Designing a minibinder against the flagellar basal-body rod protein FlgC

The target is FlgC from Gammaproteobacteria: MSFDSIYRIAGSSMNAQTVRLNTVASNLANTDSAAANPADVYQARKPMFAAVYENNSLTRGVGLGGAHVQVLDVVTSGAEPKRRYEPGNPLADGEGYVYYPDINEIEEMTDMMSATRSFETGVEVLNRVKSMQQSLLRLGEV

The starting binder is: DEQEEIFEIMLEQLEEVIKALEAVVKKKRKKKKKKDPDGKDKDDPDEKIKRLIKKVIKIKKKKKEQLRKIYNDVIEEEDE

Structure prediction before any mutation:
Amino acid sequence: MSFDSIYRIAGSSMNAQTVRLNTVASNLANTDSAAANPADVYQARKPMFAAVYENNSLTRGVGLGGAHVQVLDVVTSGAEPKRRYEPGNPLADGEGYVYYPDINEIEEMTDMMSATRSFETGVEVLNRVKSMQQSLLRLGEV
Amino acid sequence: DEQEEIFEIMLEQLEEVIKALEAVVKKKRKKKKKKDPDGKDKDDPDEKIKRLIKKVIKIKKKKKEQLRKIYNDVIEEEDE
């Protein structure tokens, strides 16, 4: 396995955490995106992940051993919208109700912190890979 | 060149996330009115969310600088 492959694996893992953060940001930005028609309400977005197993001496040396997460897709939630009585809201329907996305802000905050920590770890892995690459070049093997 | 591409993509995506999070904070500020002199914002769930997002933005900006340093070391400090 070349160092380019390891950079690619680490980069894809960090990219998955970035997609996760983009999904959280979109959901949090739309917690108040009301609609008069429940069919028009913003649907929360959720990343789908797959475990990818990489376990060799090089990946183990930089902390990539074991399972890694990759984003397969970003899908919409099927959650039903929340209904609120807000007759003064210009988006209210004829009965005075406004429909909001069913977004759990606490769950989104938890996901945000998890993705942030995973990204920080990824930066440390990249630094270790760089250090290994530089050390091997200094050994003068060519 | 593959290494450059990987780092450039990561830096671009990180900048986009930072901008998206900053926009969320700005949108949540519209709920905060000037007429709130009694300090309710400490108990307001929206204020807790804003504080957490600002903390994440600060962390991501710091890690963006660390990534830039790693990128430069991999490329032997070419100016960009």
């Amino acid at each position: 396995m070349s160092f380019d492959s390891i950079y690619r694996i680490a980069g894809s893992s960090m990219n998955a955490q970035t997609v996760r953060l983009n999904t959280v940001a979109s959901n949090l930005a739309n917690t108040d995106s009301a609609a008069a028609n429940p069919a028009d309400v913003y649907q929360a977005r959720k990343p789908m992940f797959a475990a990818v197993y990489e376990n060799n001496s090089l990946t183990r040396g930089v902390g990539l051993g074991g399972a890694h997460v990759q984003v397969l897709d970003v899908v919409t939630s099927g959650a039903e919208p929340k209904r609120r009585y807000e007759p003064g809201n210009p988006l209210a329907d004829g009965e005075g109700y406004v429909y909001y996305p069913d977004i759990n802000e606490i769950e989104e905050m938890t996901d945000m912190m998890s993705a942030t920590r995973s990204f920080e770890t990824g930066v440390e892995v990249l630094n270790r890979v760089k250090s290994m690459q530089q050390s091997l070049l200094r050994l003068g093997e060519v | 060149d593959e290494q450059e591409e990987i780092f450039e993509i990561m830096l671009e995506q990180l900048e986009e996330v930072i901008k998206a999070l900053e926009a969320v904070v700005k949108k949540k500020r519209k709920k905060k009115k000037k007429k709130d002199p009694d300090g309710k914002d400490k108990d307001d769930p929206d204020e807790k969310i804003k504080r957490l997002i600002k903390k994440v933005i600060k962390i991501k900006k710091k890690k963006k600088e660390q990534l830039r340093k790693i990128y430069n070391d991999v490329i032997e400090e070419e100016d960009e």

All structures and binding effects described here are computed predictions, not measurements.

1. The first step mutates binder valine 24 to isoleucine and isoleucine 59 to threonine. Val24, in the first helix, rests on target Ala25, Leu28 and Ala29; Ile59, in the second, rests on target Thr116 and Glu120. Following these mutations, predicted binding is reduced, and the starting design remains the incumbent, the best so far. No reliable pose emerges, so the cause is unclear.

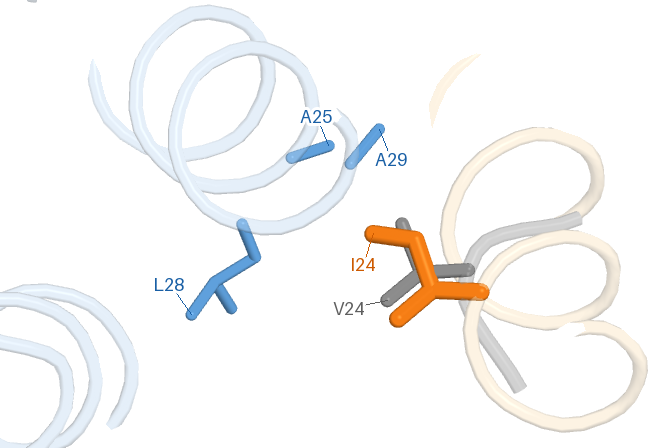
Valine 24 to isoleucine near target Ala25, Leu28 and Ala29, with the old side chain gray, the new one orange and target residues blue. Here and below, any dashes link polar atoms that lie close in one sampled model; the text counts only contacts that most of the models share.

2. Glutamine 3 goes to histidine and lysine 28 to tyrosine. Gln3 hydrogen-bonds to target Asp4 and touches Tyr7; Lys28 hydrogen-bonds to target Thr31 and forms a salt bridge with Glu105. The binder bearing both is predicted to stick better and becomes the incumbent. His3 keeps its predecessor's contacts and also packs against Asp4, while Tyr28 hydrogen-bonds to Glu105. Rings that combine packing with hydrogen bonding may suit these polar sites, but the two contributions cannot be separated.

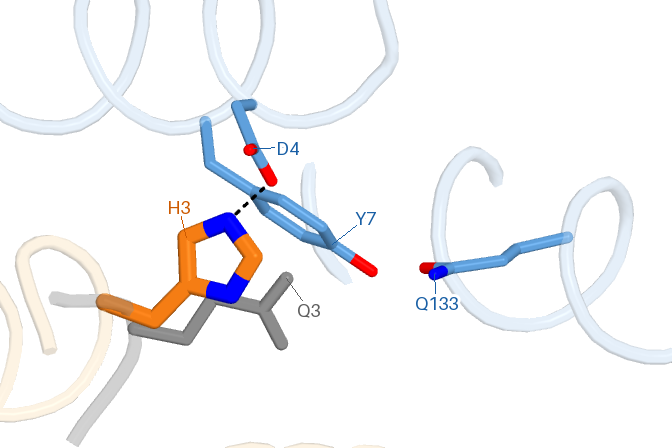
Glutamine 3 to histidine near target Asp4, Tyr7 and Gln133.

3. Leucine 14, which packs against target Phe119, goes to alanine. The variant is predicted to associate about as readily as the incumbent, which stays. Ala14 only grazes Phe119, while binder Met10 picks up target Leu126. Either the leucine contributes little or the neighboring contact compensates.

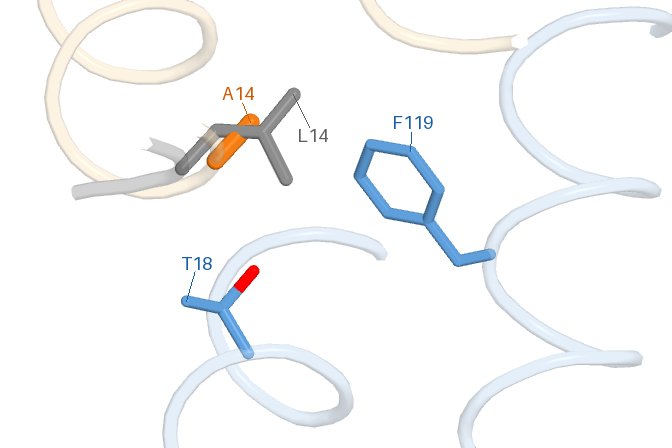
Leucine 14 to alanine near target Thr18 and Phe119.

4. Isoleucine 70 goes to threonine and glutamate 80 to tyrosine. Ile70 lies against target Leu126 and Asn127; the terminal Glu80 has no lasting partner. The mutations severely compromise predicted affinity and are dropped. No trustworthy pose is found. Putting a hydroxyl group into a nonpolar contact is a plausible cause, though Tyr80 cannot be cleared.

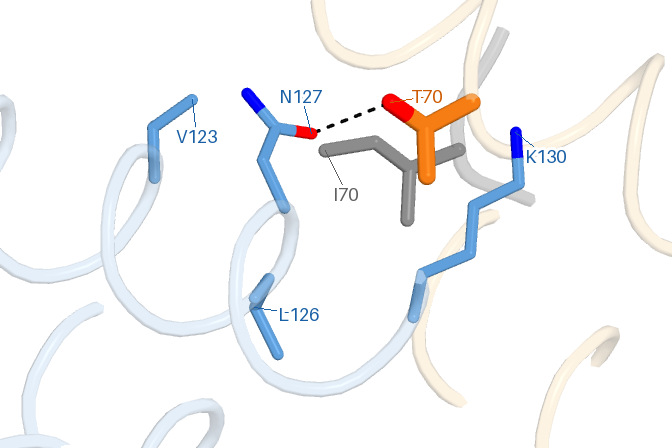
Isoleucine 70 to threonine near target Val123, Leu126, Asn127 and Lys130.

5. Methionine 10, in contact with target Gly11 and Met14, goes to leucine. The modeled interaction gains strength, making this the incumbent. Leu10 keeps Met14 and exchanges Gly11 for Asn15. A branched, less flexible side chain probably fits this patch while giving up less freedom on binding.

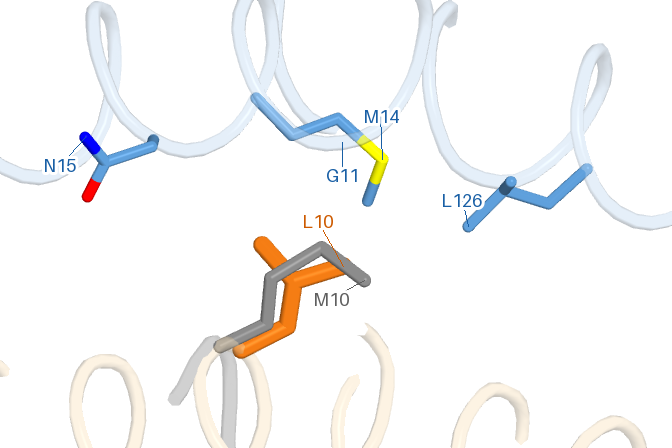
Methionine 10 to leucine near target Gly11, Met14, Asn15 and Leu126.

6. Valine 56 goes to alanine and glutamate 77 to arginine. They touch target Met112 and Gln134, respectively. This pair is modeled and appears to impair binding, so the incumbent stays. Ala56 still reaches Met112, Arg77 hardly meets Gln134, and binder Leu21 loses its target contacts. Thinner nonpolar packing or the charge reversal could be responsible.

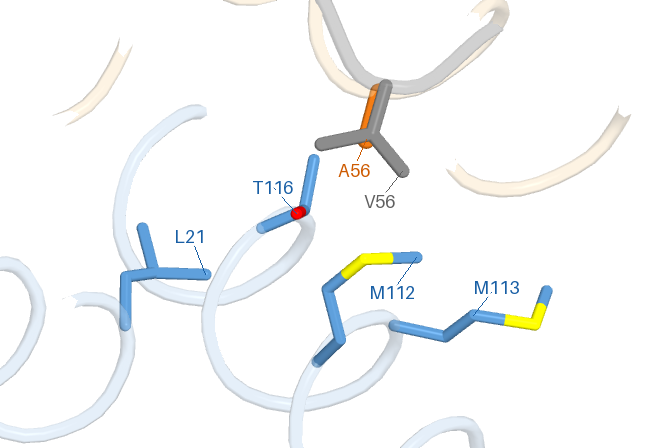
Valine 56 to alanine near target Leu21, Met112, Met113 and Thr116.

7. Isoleucine 59 goes to serine and aspartate 73 to leucine. Ile59 covers target Thr116 and Glu120, and Asp73 forms a salt bridge with target Lys130. Following the mutations, computed binding is reduced, and neither is kept. Ser59 hydrogen-bonds to Glu120 but gives up the packing, while Leu73 only brushes Lys130 and Gln134. The new hydrogen bond apparently cannot repay the combined losses.

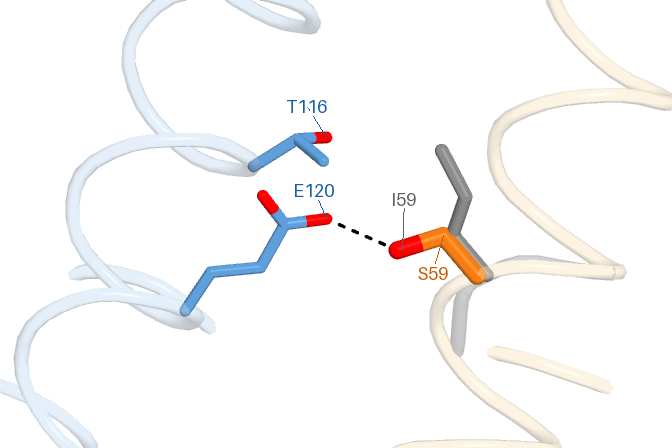
Isoleucine 59 to serine near target Thr116 and Glu120.

8. Phenylalanine 7 goes to valine and leucine 10 to alanine. Phe7 packs against target Tyr7 and Leu126, and Leu10 against target Met14 and Asn15. This binder is expected to stick less well than the incumbent and is discarded. Val7 scarcely reaches Leu126, and Ala10 scarcely reaches Met14. Shortening both side chains probably leaves this end of the interface underfilled.

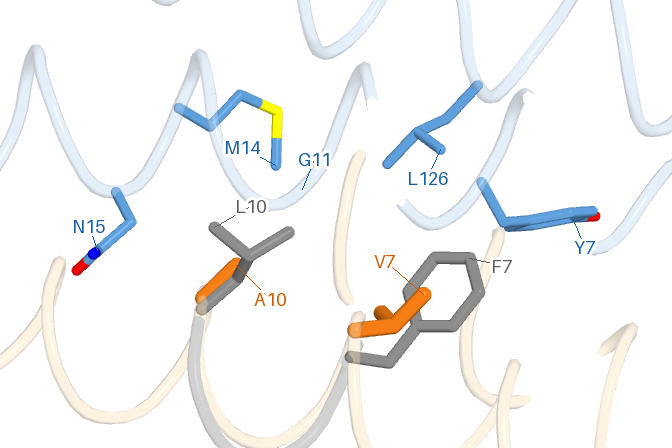
Leucine 10 to alanine and phenylalanine 7 to valine near target Tyr7, Gly11, Met14, Asn15 and Leu126.

9. Isoleucine 53 goes to methionine and lysine 63 to arginine. Ile53 touches target Met112; Lys63 lies along target Phe119, Glu120 and Val123 and pairs with Glu124. The variant is predicted to associate less readily, so the incumbent stays. Met53 retains Met112, while Arg63 leaves Phe119 and moves its salt bridge to Glu120. Preserving charge may not preserve fit, although Met53 could also carry the cost.

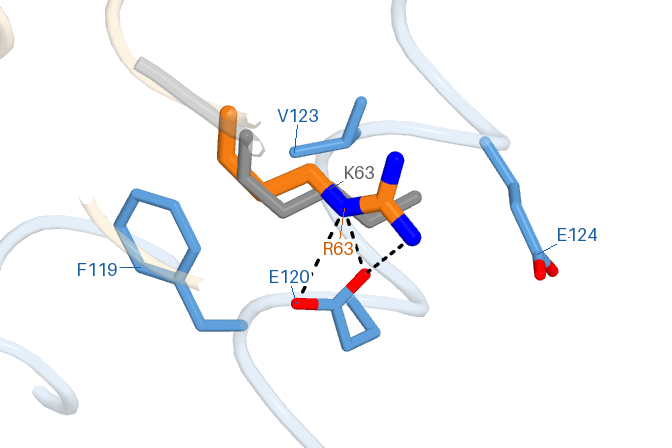
Lysine 63 to arginine near target Phe119, Glu120, Val123 and Glu124.

10. Lysine 63, with those same contacts, now goes to isoleucine alone. The mutation compromises predicted affinity and is dropped. Ile63 packs against target Phe119 and Glu120 but loses Val123 and the Glu124 salt bridge. Lysine seems suited here because its long stem covers nonpolar surface while its tip can reach an acid.

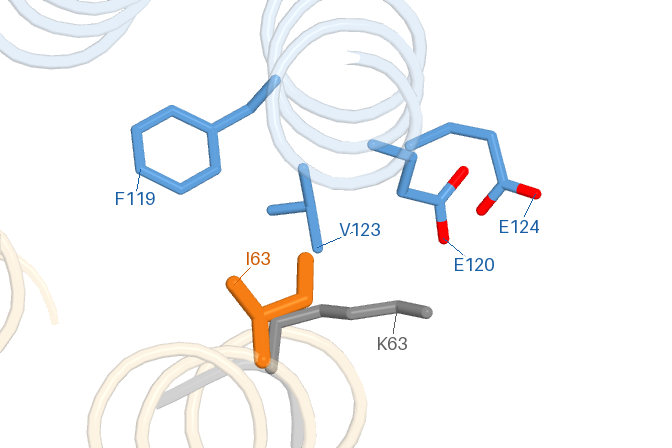
Lysine 63 to isoleucine near target Phe119, Glu120, Val123 and Glu124.

11. Leucine 21 goes to isoleucine and isoleucine 59 to arginine. Binder Leu21 meets target Leu21 and Ala25, while Ile59 meets target Thr116 and Glu120. The computed interaction loses a great deal of strength, and the incumbent stays. There is no dependable pose to inspect. Altered branching at 21 or a long, charged side chain at 59 might disrupt the fit.

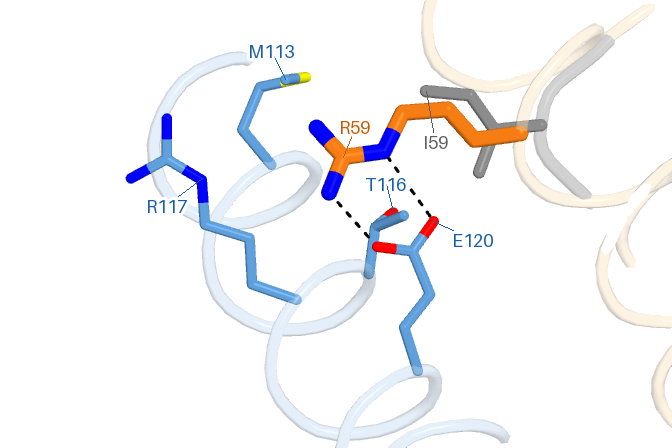
Isoleucine 59 to arginine near target Met113, Thr116, Arg117 and Glu120.

12. Valine 17 goes to leucine and aspartate 73 to valine. Val17 sits against target Thr18, Leu21 and Asn22; Asp73 pairs with target Lys130. In the model these mutations appear to impair binding, and they are discarded. Leu17 loses Thr18, Val73 touches Lys130 without a salt bridge, and binder Leu21 loses its contacts. The larger Leu17 may push its neighbors off the target, though its effect is not isolated.

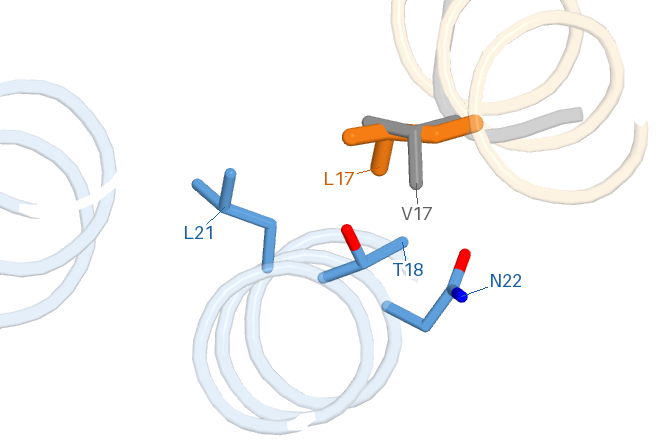
Valine 17 to leucine near target Thr18, Leu21 and Asn22.

13. Aspartate 38, a loop residue with no persistent target contact, goes to phenylalanine. Following the mutation, predicted binding is essentially unaltered, and the incumbent stays. Phe38 also finds no partner, presumably because it lies too far from the target.

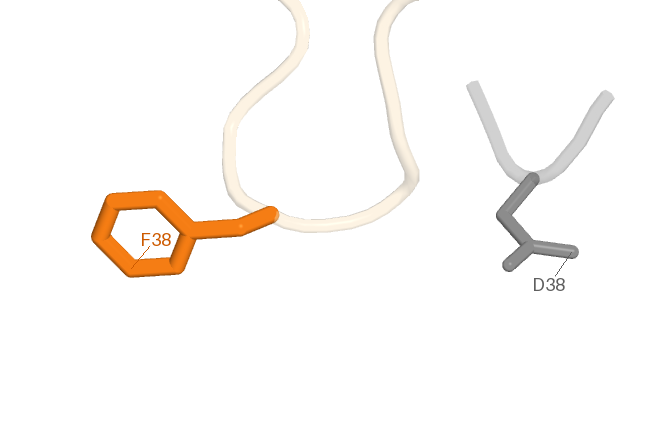
Aspartate 38 to phenylalanine, with the old binder laid onto the new pose and no target residue near enough to draw.

14. Isoleucine 49, which packs against target Glu105 and Met109, goes to threonine. The binder bearing it is predicted to stick worse than the incumbent and is set aside. Thr49 keeps only Met109, and binder Leu21 loses touch with target Leu21. The smaller, more polar side chain probably supplies less packing.

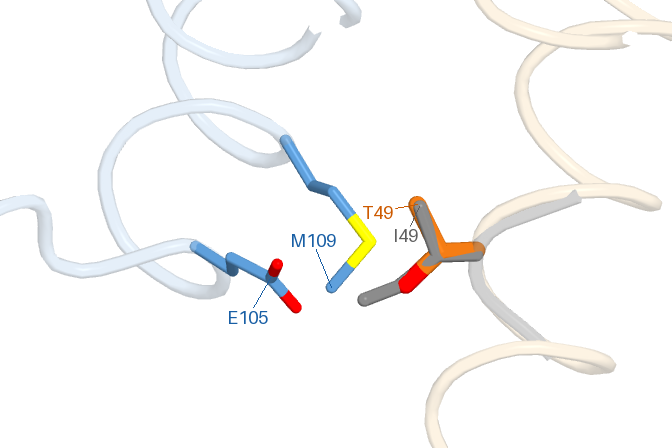
Isoleucine 49 to threonine near target Glu105 and Met109.

15. Lysine 31, which forms a salt bridge with target Asp32, goes to glycine. The variant is expected to associate less readily and is not kept. Gly31 makes no stable contact. The lost charge pair is a likely cause, and glycine may also loosen the helix.

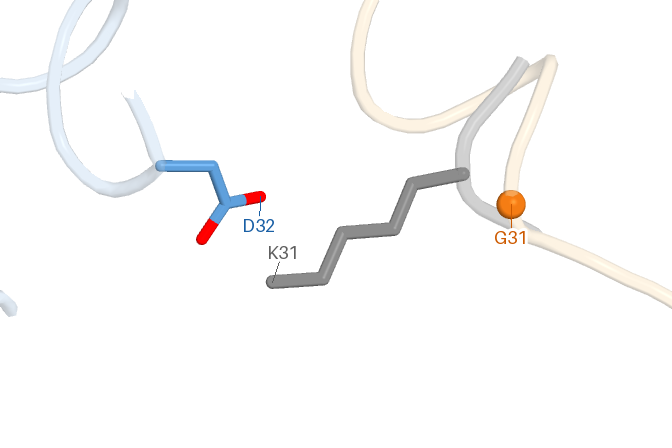
Lysine 31 to glycine near target Asp32.

16. Isoleucine 49 again goes to threonine, now with lysine 60 to leucine. Ile49 touches target Glu105 and Met109; Lys60 touches target Leu21 and Thr116. The mutations boost predicted affinity, and both enter the incumbent. Thr49 again keeps only Met109, and Leu60 packs against target Leu21. Since Thr49 alone is unfavorable, the gain points to Leu60, which probably spares the cost of burying an unpaired charge beside nonpolar surface.

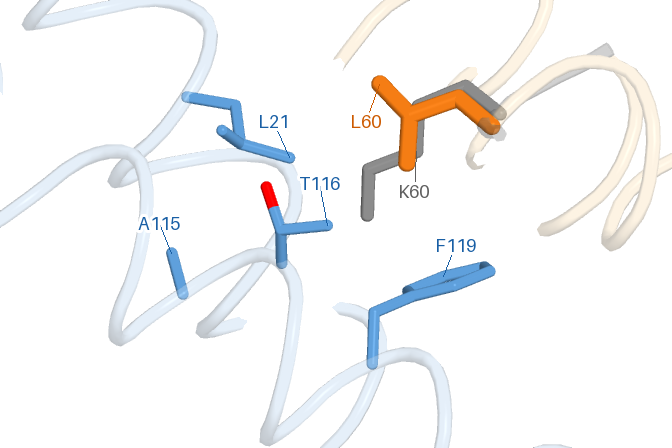
Lysine 60 to leucine near target Leu21, Ala115, Thr116 and Phe119.

17. Glutamate 2 goes to isoleucine. Glu2 forms a salt bridge with target Arg8 but also sits near the like-charged target Asp4. The modeled interaction keeps about the same strength, so the incumbent stays. Ile2 packs against both residues; new packing and relieved repulsion may offset the lost attraction.

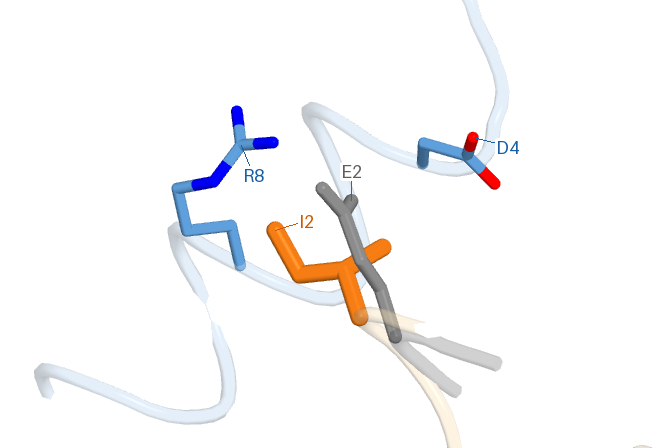
Glutamate 2 to isoleucine near target Asp4 and Arg8.

18. Valine 24 goes to alanine and aspartate 73 to lysine. Val24 touches target Ala25, Leu28 and Ala29, and Asp73 pairs with target Lys130. As modeled, the pair appears to leave binding about unaffected, and the incumbent stays. Ala24 retains both alanines, Lys73 only skims Lys130 and Gln134, and binder Gln66 gains target Val123. The Asp73 salt bridge thus seems dispensable here, which cautions against blaming its loss for steps 7 and 12.

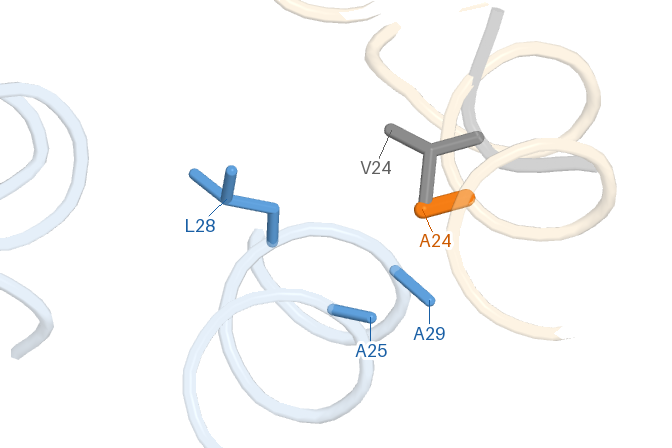
Valine 24 to alanine near target Ala25, Leu28 and Ala29.

The best design comes from step 16. It carries His3, Leu10, Tyr28, Thr49 and Leu60, has a confidently modeled interface, and is predicted to bind far better than the start: DEHEEIFEILLEQLEEVIKALEAVVKKYRKKKKKKDPDGKDKDDPDEKTKRLIKKVIKILKKKKEQLRKIYNDVIEEEDE

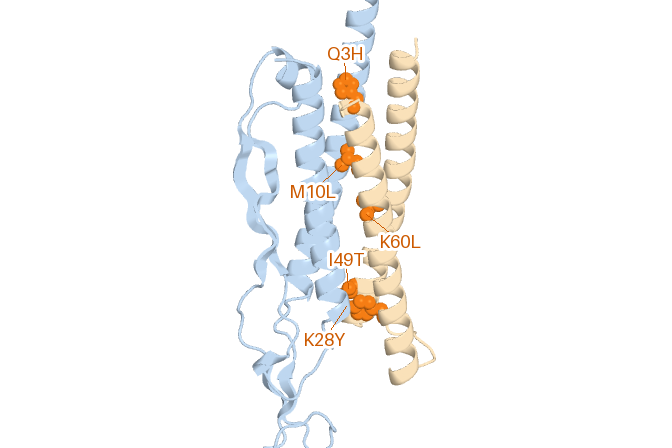
The whole final complex, with the target pale blue, the binder pale orange and side chains that differ from the start as orange spheres.

The predictions favor a nonpolar face spanning both binder helices. The clearest preferences are leucine at 10, against target Met14 and Asn15, and leucine at 60, against target Leu21. Isoleucine is preferred to threonine at 49 when tested alone, even though the best design carries threonine. Binder Phe7, Val17, Leu21, Ile53, Val56, Ile59 and Ile70 also line this face and are best retained, although the evidence comes only from paired mutations.

Among polar contacts, the predictions favor lysine at 31 for target Asp32, lysine at 63 along target Phe119, Glu120 and Val123, and His3 with Tyr28 for target Asp4 and Glu105. Positions 2, 14 and 38 tolerate the replacements tried, as do Ala24 and Lys73 together. The predictions argue against glycine at 31, isoleucine at 63, shrinking 7 and 10 together and, more tentatively, polar residues at 59 or 70.